# Side-chain changes in a minibinder against an Ignicoccus nucleotidyltransferase-like protein

Target sequence: MTFTLDDLIYVMKKLQEAGLDAVIIGGTSVELEARNKKFSGDLDLFPTNHYALVEEDFFRTIADEEGWEYGHTGLGTPKMVAKGPKNEVEIEFYDNIMDFYVPDEILNEAKTVEIKGVKIKKVSPEDYVVLKSRSEDPEAISIIRGVKALADSGKITLNVRKIKERLELFPETDVPLMKKRLKEAGIDV

Starting minibinder, 67 residues: MNIYEKFKKYMKEGDLESLEALFDQAKEDHPEFADDFEKLREVVKENPDNIHEIVKLFQDIMHEVMR

Folding the sequences together gives this model.
Amino acid sequence: MTFTLDDLIYVMKKLQEAGLDAVIIGGTSVELEARNKKFSGDLDLFPTNHYALVEEDFFRTIADEEGWEYGHTGLGTPKMVAKGPKNEVEIEFYDNIMDFYVPDEILNEAKTVEIKGVKIKKVSPEDYVVLKSRSEDPEAISIIRGVKALADSGKITLNVRKIKERLELFPETDVPLMKKRLKEAGIDV
Amino acid sequence: MNIYEKFKKYMKEGDLESLEALFDQAKEDHPEFADDFEKLREVVKENPDNIHEIVKLFQDIMHEVMR
Repeated sequence: MTFTLDDLIYVMKKLQEAGLDAVIIGGTSVELEARNKKFSGDLDLFPTNHYALVEEDFFRTIADEEGWEYGHTGLGTPKMVAKGPKNEVEIEFYDNIMDFYVPDEILNEAKTVEIKGVKIKKVSPEDYVVLKSRSEDPEAISIIRGVKALADSGKITLNVRKIKERLELFPETDVPLMKKRLKEAGIDV
Repeated sequence: MNIYEKFKKYMKEGDLESLEALFDQAKEDHPEFADDFEKLREVVKENPDNIHEIVKLFQDIMHEVMR
């Protein structure tokens, strides 16, 4: 599944016009940092002015008005298949539910990038790998290793000291496993 | 239904009585977090329109419960 920068901009603008503020928390955040023109996989968003956990009608109304398919993630939060100008974009909306956790500090410190007049908020590469290190995704370590490779090749900057500091945002009981996964991926914190 | 599904349902329906009962039961089910659930119950009773505070506090408590 691939979408273009124009698809991303279009979809994000439509969501903003509907009154949604959200932060990109998934792999698109790293692809943007690497200045990619094409993106793979889902667009993963964490709303900051609506709660995906309890405001399903808000999200359903957006999908209905735009003619986008509506469904649910494995966590039961909203999912959409948006119609971009060139490609469909699968959008997953997240909230802090069950074991899924994004600290407020990561959301509040999200970077704003402006592309063709559209302001898009995204997590830093450091915060992305920290969040991914806690993920139950069986490919999480491989994904983090890929981010490390982008940094080693100079396509992005990845600050290991910042990664270490951001681990402090998580419960102490989570941190040993997160460090182990980061180390397996080549990030020694 | 688990506690997240009940919370989601009662919040969507605006069923404050069921929310308060849900948190009262959570205090019994999780005695180590009873003070936290009591605070949540009081917030719902006193400020039922403050969805942000209610959902945020619920999420914070459940994050600790699920650890």

The site on this nucleotidyltransferase-like protein consisted mostly of loops. The binder's helix 1 lay against the target's nonpolar Leu53, Val54, Ile97 and Met98 and reached its acidic Glu56 and Asp57. Helix 4 met the target's Tyr51, Val54, Asp95, Asn96, Tyr101, Asp104 and Pro171. All structures and changes in binding described here were computed, not measured.

## H52F

The H52F variant was predicted to bind more weakly than the starting design, the initial baseline. The binder's His52, on helix 4, had rested against the target's Tyr51 and hydrogen-bonded to it. Phenylalanine cannot form that side-chain bond, a possible cause, although no reliable structure emerged.

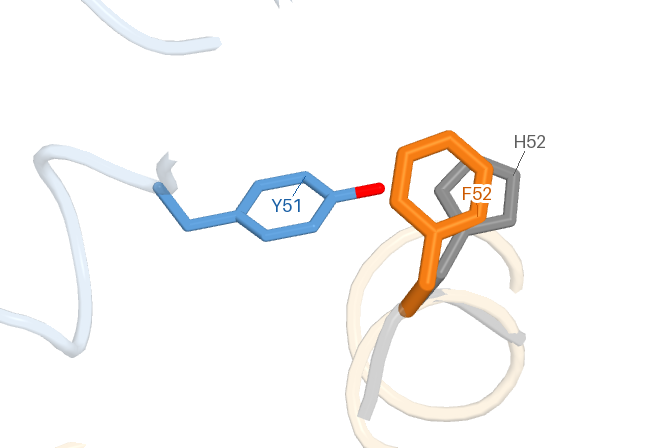
H52F beside the target's Tyr51, with the old side chain in gray, the new one in orange and the target in blue. Dashes in these pictures mark polar contacts in a single prediction; the description keeps to bonds found in a majority of the models.

## Y4L

With Y4L, the target was expected to be held more weakly. Tyr4, on the binder's helix 1, had lain against the target's Ile97 and Met98 and hydrogen-bonded to the Met98 backbone. The variant could not be placed with confidence, but leucine's lack of a ring and hydroxyl may explain the loss.

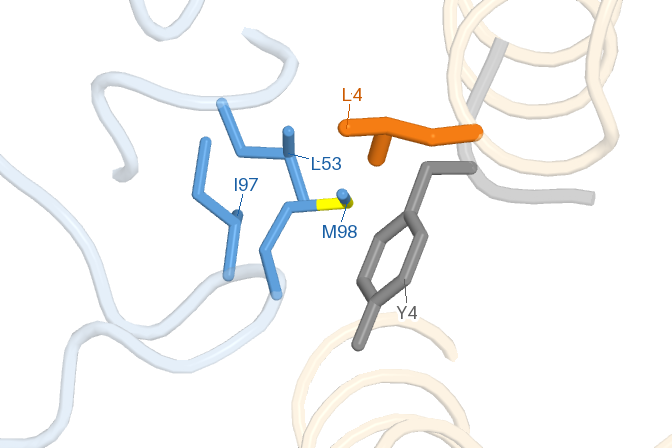
Y4L with the target's Leu53, Ile97 and Met98.

## K56Q

The modelled complex bearing K56Q was likely looser than the baseline, and its geometry was uncertain. The binder's Lys56, on helix 4, had formed a salt bridge with the target's Asp104. Glutamine is polar but neutral, which suggested that the charge mattered.

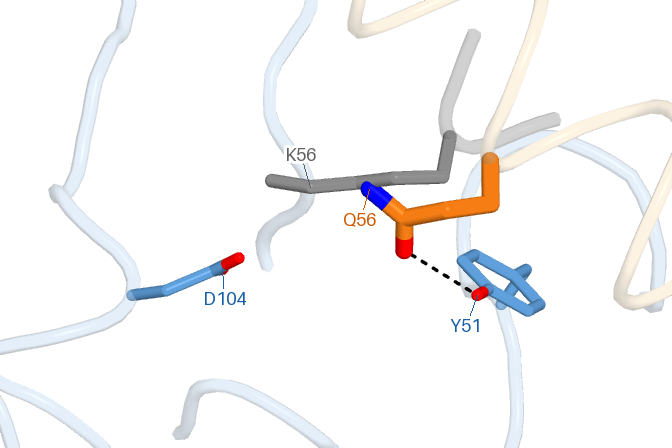
K56Q with the target's Tyr51 and Asp104.

## Y4K

The Y4K variant was predicted to bind far more weakly than the baseline and gave no dependable pose. Replacing the binder's ring with lysine presumably put a charge against the target's Ile97 and Met98, whose nonpolar side chains could not compensate for it.

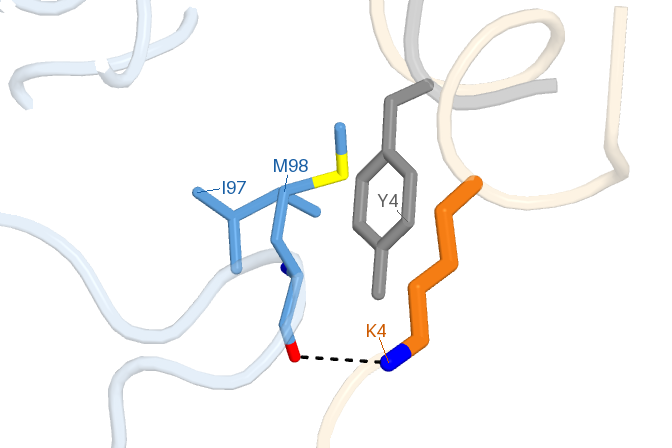
Y4K with the target's Ile97 and Met98.

## M11P

With M11P, a weaker hold on the target was expected. The binder's Met11 had touched the target's Val54, whereas proline's position was unresolved. Proline lacks the backbone hydrogen that helical bonding requires, so it may also have distorted helix 1.

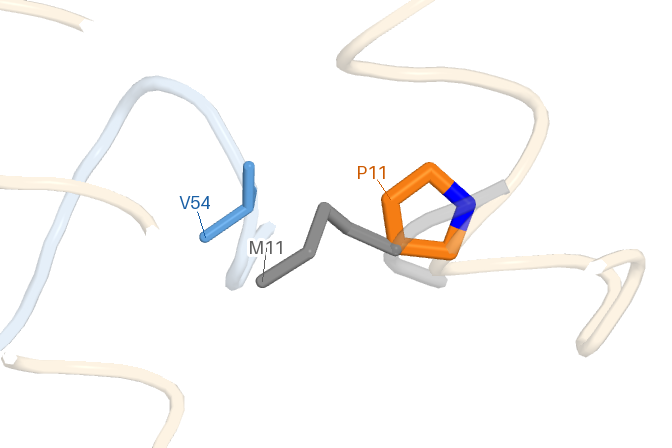
M11P with the target's Val54.

## K56L

The complex bearing K56L was computed to be far looser than the baseline, with no trustworthy arrangement. Like glutamine, leucine cannot form a salt bridge with the target's Asp104. It cannot offer a side-chain hydrogen bond either, perhaps explaining the larger loss.

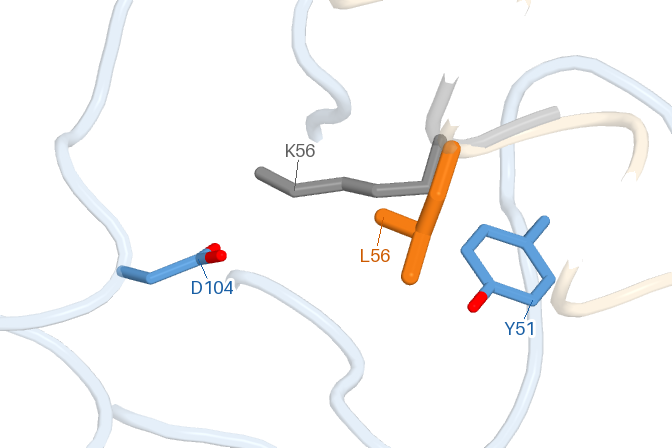
K56L with the target's Tyr51 and Asp104.

## R67F

The R67F variant showed predicted binding about on par with the baseline and was not kept. The binder's terminal Arg67 had touched the target's Pro171 and hydrogen-bonded to Thr173. Phenylalanine lost the bond but lay against the target's Asp99, Arg134 and Pro171, apparently an even trade.

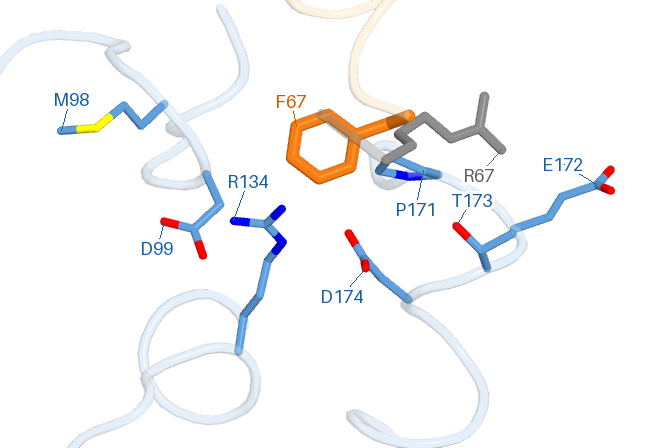
R67F with target residues including Asp99, Arg134, Pro171 and Thr173.

## K8R

With K8R, the target was expected to be held far more tightly, and this variant became the baseline. On helix 1, the binder's Lys8 had formed a salt bridge with the target's Glu56 and a hydrogen bond to the Gly76 backbone. Arginine gave up the salt bridge, bonded to the backbone of the target's Leu53, Leu75 and Gly76, and rested against Leu53 and Gly76. Its flat guanidinium group donates hydrogen bonds in several directions, which probably suited this cluster of backbone carbonyls.

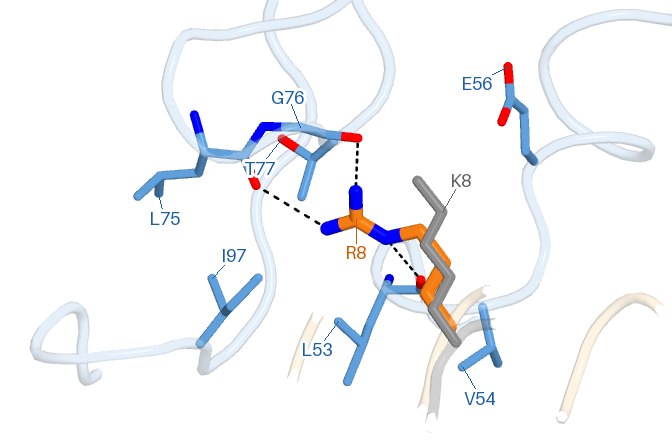
K8R with target residues including Leu53, Glu56, Leu75 and Gly76.

## M11I

The modelled complex bearing M11I was likely looser than the K8R baseline. Isoleucine, like methionine, touched the target's Val54. However, the binder's Arg8 lost its bond to the target's Leu75 backbone, while its Arg67 gained one to the target's Thr173. The stiffer, branched side chain may have shifted how helix 1 sat.

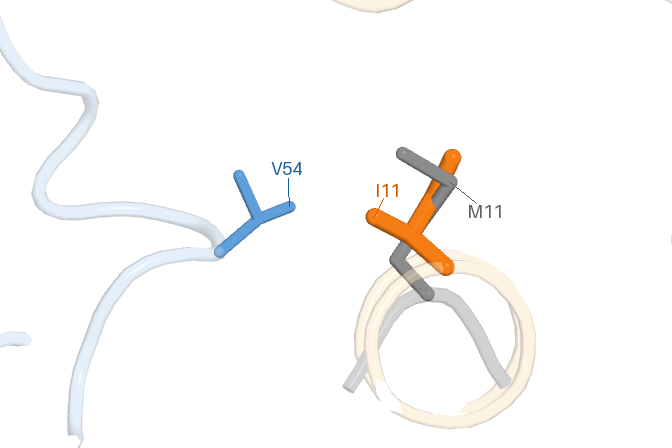
M11I with the target's Val54.

## H52K

The H52K variant was predicted to bind more weakly than the baseline. Lysine stayed against the target's Tyr51 without reproducing histidine's hydrogen bond, suggesting that contact alone could not replace a compact, polar ring.

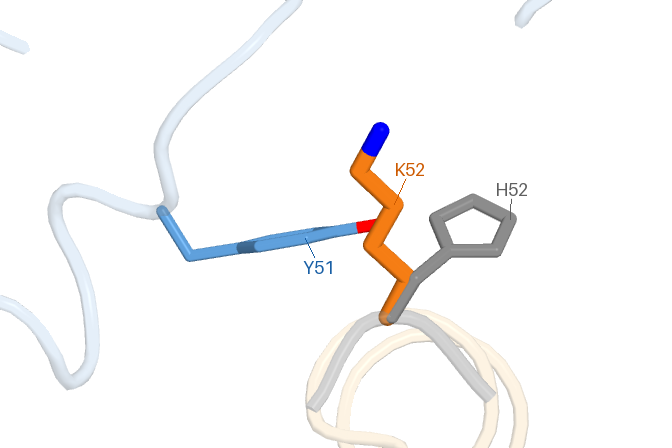
H52K with the target's Tyr51.

## R8V

With R8V, a far weaker hold was expected. Valine still touched the target's Leu53 but made none of arginine's bonds to the target backbone. The binder's Phe7 also lost contact with the target's Leu53 and Val54, and its Phe58 with Leu53, so Arg8 probably helped seat the surrounding hydrophobic patch.

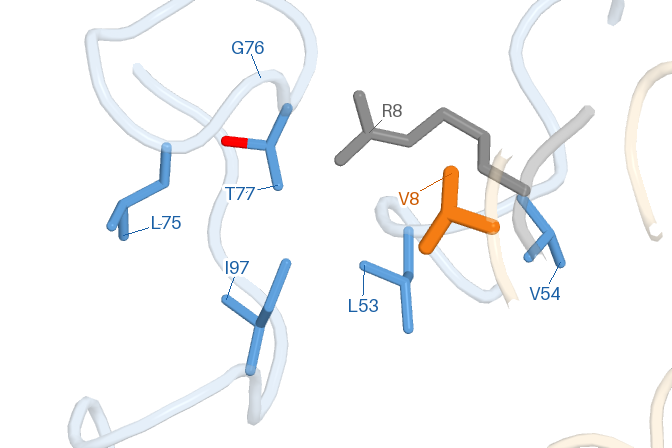
R8V with target residues including Leu53, Val54, Leu75 and Gly76.

## Y4V

The complex bearing Y4V was computed to be far looser than the baseline. Valine still met the target's Ile97 and Met98, but the bond to the Met98 backbone disappeared, and the binder's Phe58 left the target's Leu53. As with leucine and lysine, the likely deficit was tyrosine's combination of a broad ring and a well-placed hydroxyl.

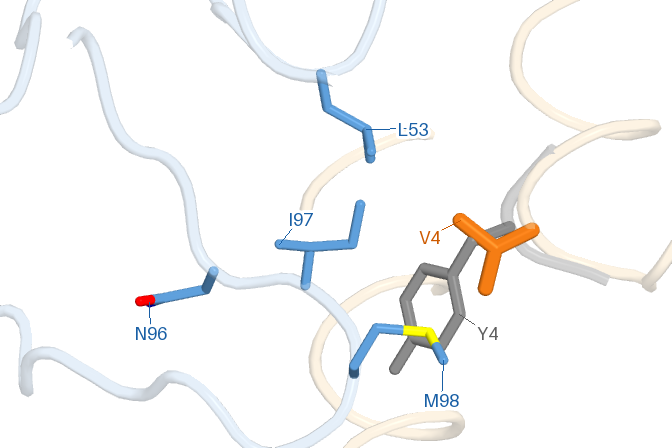
Y4V with the target's Leu53, Asn96, Ile97 and Met98.

## K12Q

The K12Q variant was predicted to bind more strongly and became the baseline, retaining K8R. The binder's Lys12, on helix 1, had formed a salt bridge with the target's Asp57. Glutamine instead settled against the target's Val54 and hydrogen-bonded to the Glu56 backbone. Salt bridges open to water often contribute little, so a closer fit may have outweighed the lost charge.

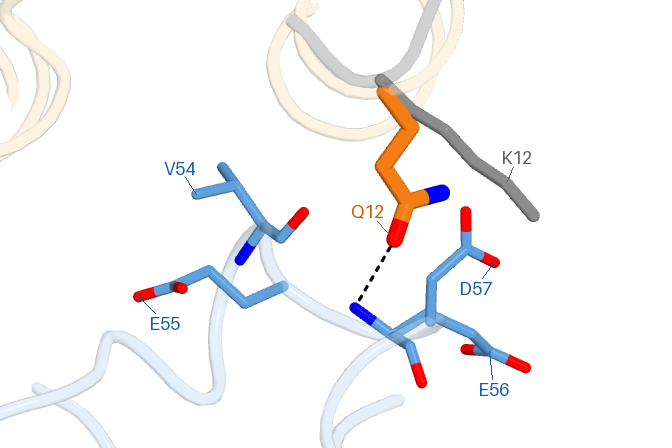
K12Q with the target's Val54, Glu55, Glu56 and Asp57.

## H52K with K8R and K12Q

With H52K on this baseline, the target was again expected to be held more weakly. Lysine once more touched the target's Tyr51 without hydrogen-bonding to it, supporting the earlier interpretation.

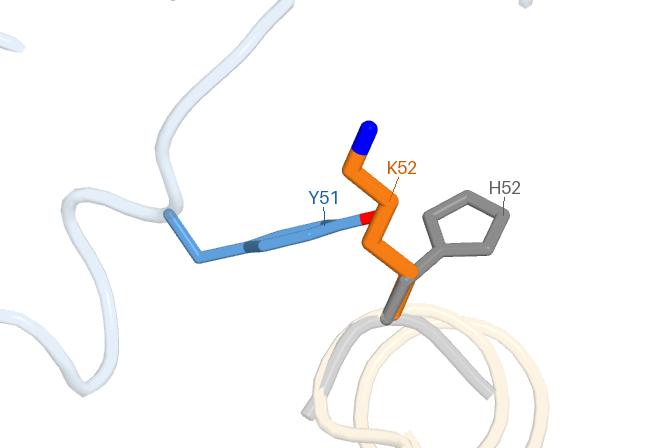
H52K beside the target's Tyr51.

## F7Y

The modelled complex bearing F7Y was likely far looser than the baseline. The binder's Phe7, on helix 1, had covered the target's Leu53 and Val54. Burying an added hydroxyl there could cause crowding or leave it without a partner, though no reliable structure was available to check either idea.

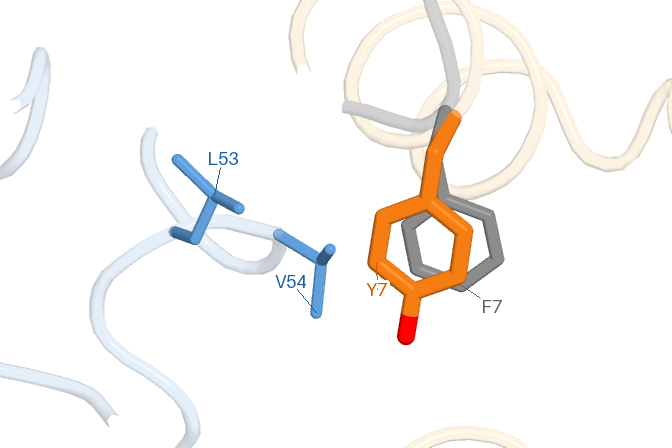
F7Y with the target's Leu53 and Val54.

## H52F with K8R and K12Q

The H52F variant again showed weaker predicted binding than its baseline. This time phenylalanine lay against the target's Asn49, His50 and Tyr51, and hydrogen-bonded to Tyr51 through its own backbone. The binder's Gln59 also gained contact with Tyr51, but its Gln12 lost the bond to the target's Glu56 backbone. Broader packing apparently did not repay the altered hydrogen bonding.

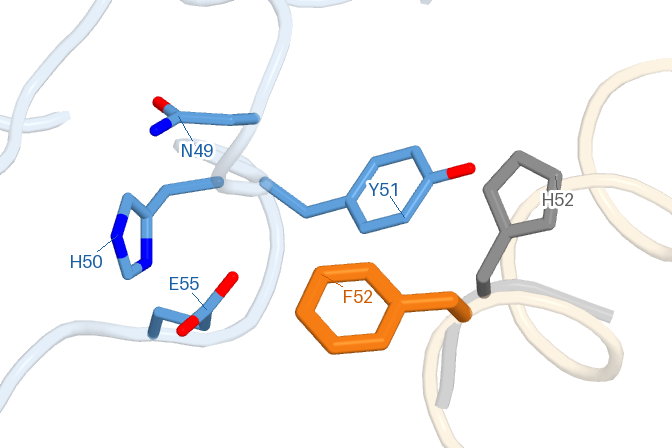
H52F with the target's Asn49, His50, Tyr51 and Glu55.

## F58V

With F58V, a far weaker hold was expected, and the binder's placement became uncertain. Its Phe58 had reached from helix 4 to the target's Leu53. The much smaller valine may have left a cavity at the interface or between the binder's helices.

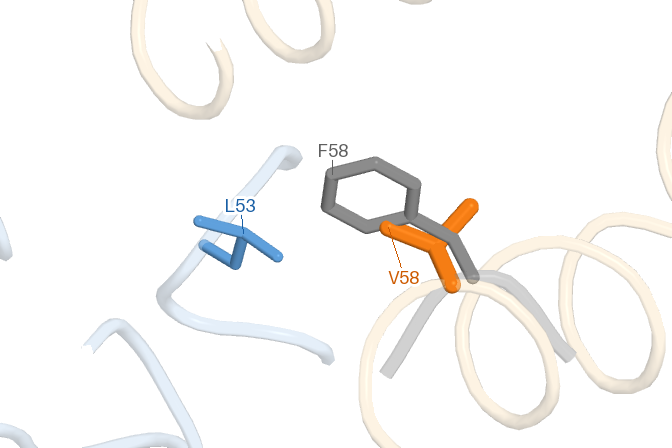
F58V with the target's Leu53.

## V55T

The complex bearing V55T was computed to be tighter than the baseline, and the change was kept. On helix 4, threonine preserved valine's contacts with the target's Tyr51 and Val54, consistent with their similar shapes. The binder's His52 gained a hydrogen bond to the target's Glu55, and its Gln59 came against Tyr51. The benefit may have been indirect, since the contacts revealed no role for the new hydroxyl.

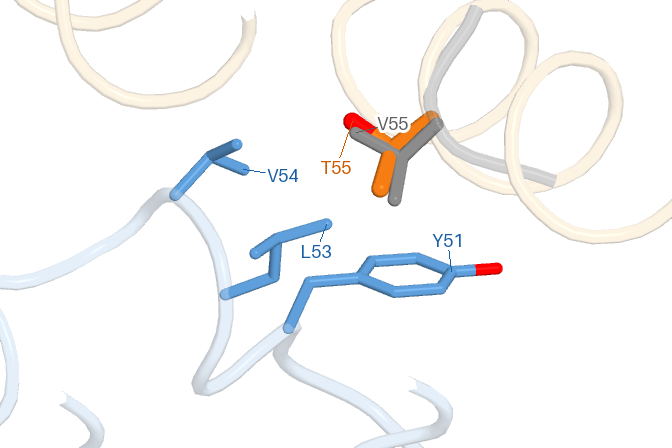
V55T with the target's Tyr51, Leu53 and Val54.

## K8R, K12Q and V55T together

The best design carried these three changes. It was predicted to bind far more strongly than the start, and its interface was modelled with confidence.

Final sequence: MNIYEKFRKYMQEGDLESLEALFDQAKEDHPEFADDFEKLREVVKENPDNIHEITKLFQDIMHEVMR

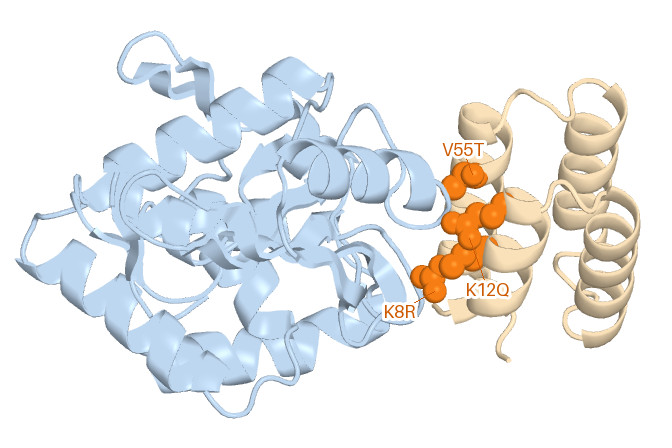
The whole final complex, with the target in pale blue, the binder in pale orange and the side chains changed by K8R, K12Q and V55T as orange spheres.

## What the predictions favored

On the binder's helix 1, the predictions favored side chains that hydrogen-bonded to the target's backbone while packing against it: Tyr4 at the target's Met98, Arg8 at its Leu53 and Leu75, and Gln12 around its Val54 and Glu56. At positions 8 and 12, these outperformed lysine salt bridges. The target's Leu53 and Val54 were best covered by large nonpolar residues, the binder's Phe7, Met11 and Phe58.

On helix 4, the preferences were a polar ring at position 52, threonine over valine at 55, and a positive charge at 56 facing the target's Asp104. Position 67 tolerated phenylalanine, while the binder's Gln59 and His63 made contacts but were never varied.

The predictions argued against shrinking positions 4, 8 or 58, putting a charge at 4, adding a hydroxyl at 7, using proline or isoleucine at 11, replacing histidine with lysine or phenylalanine at 52, and neutralizing 56.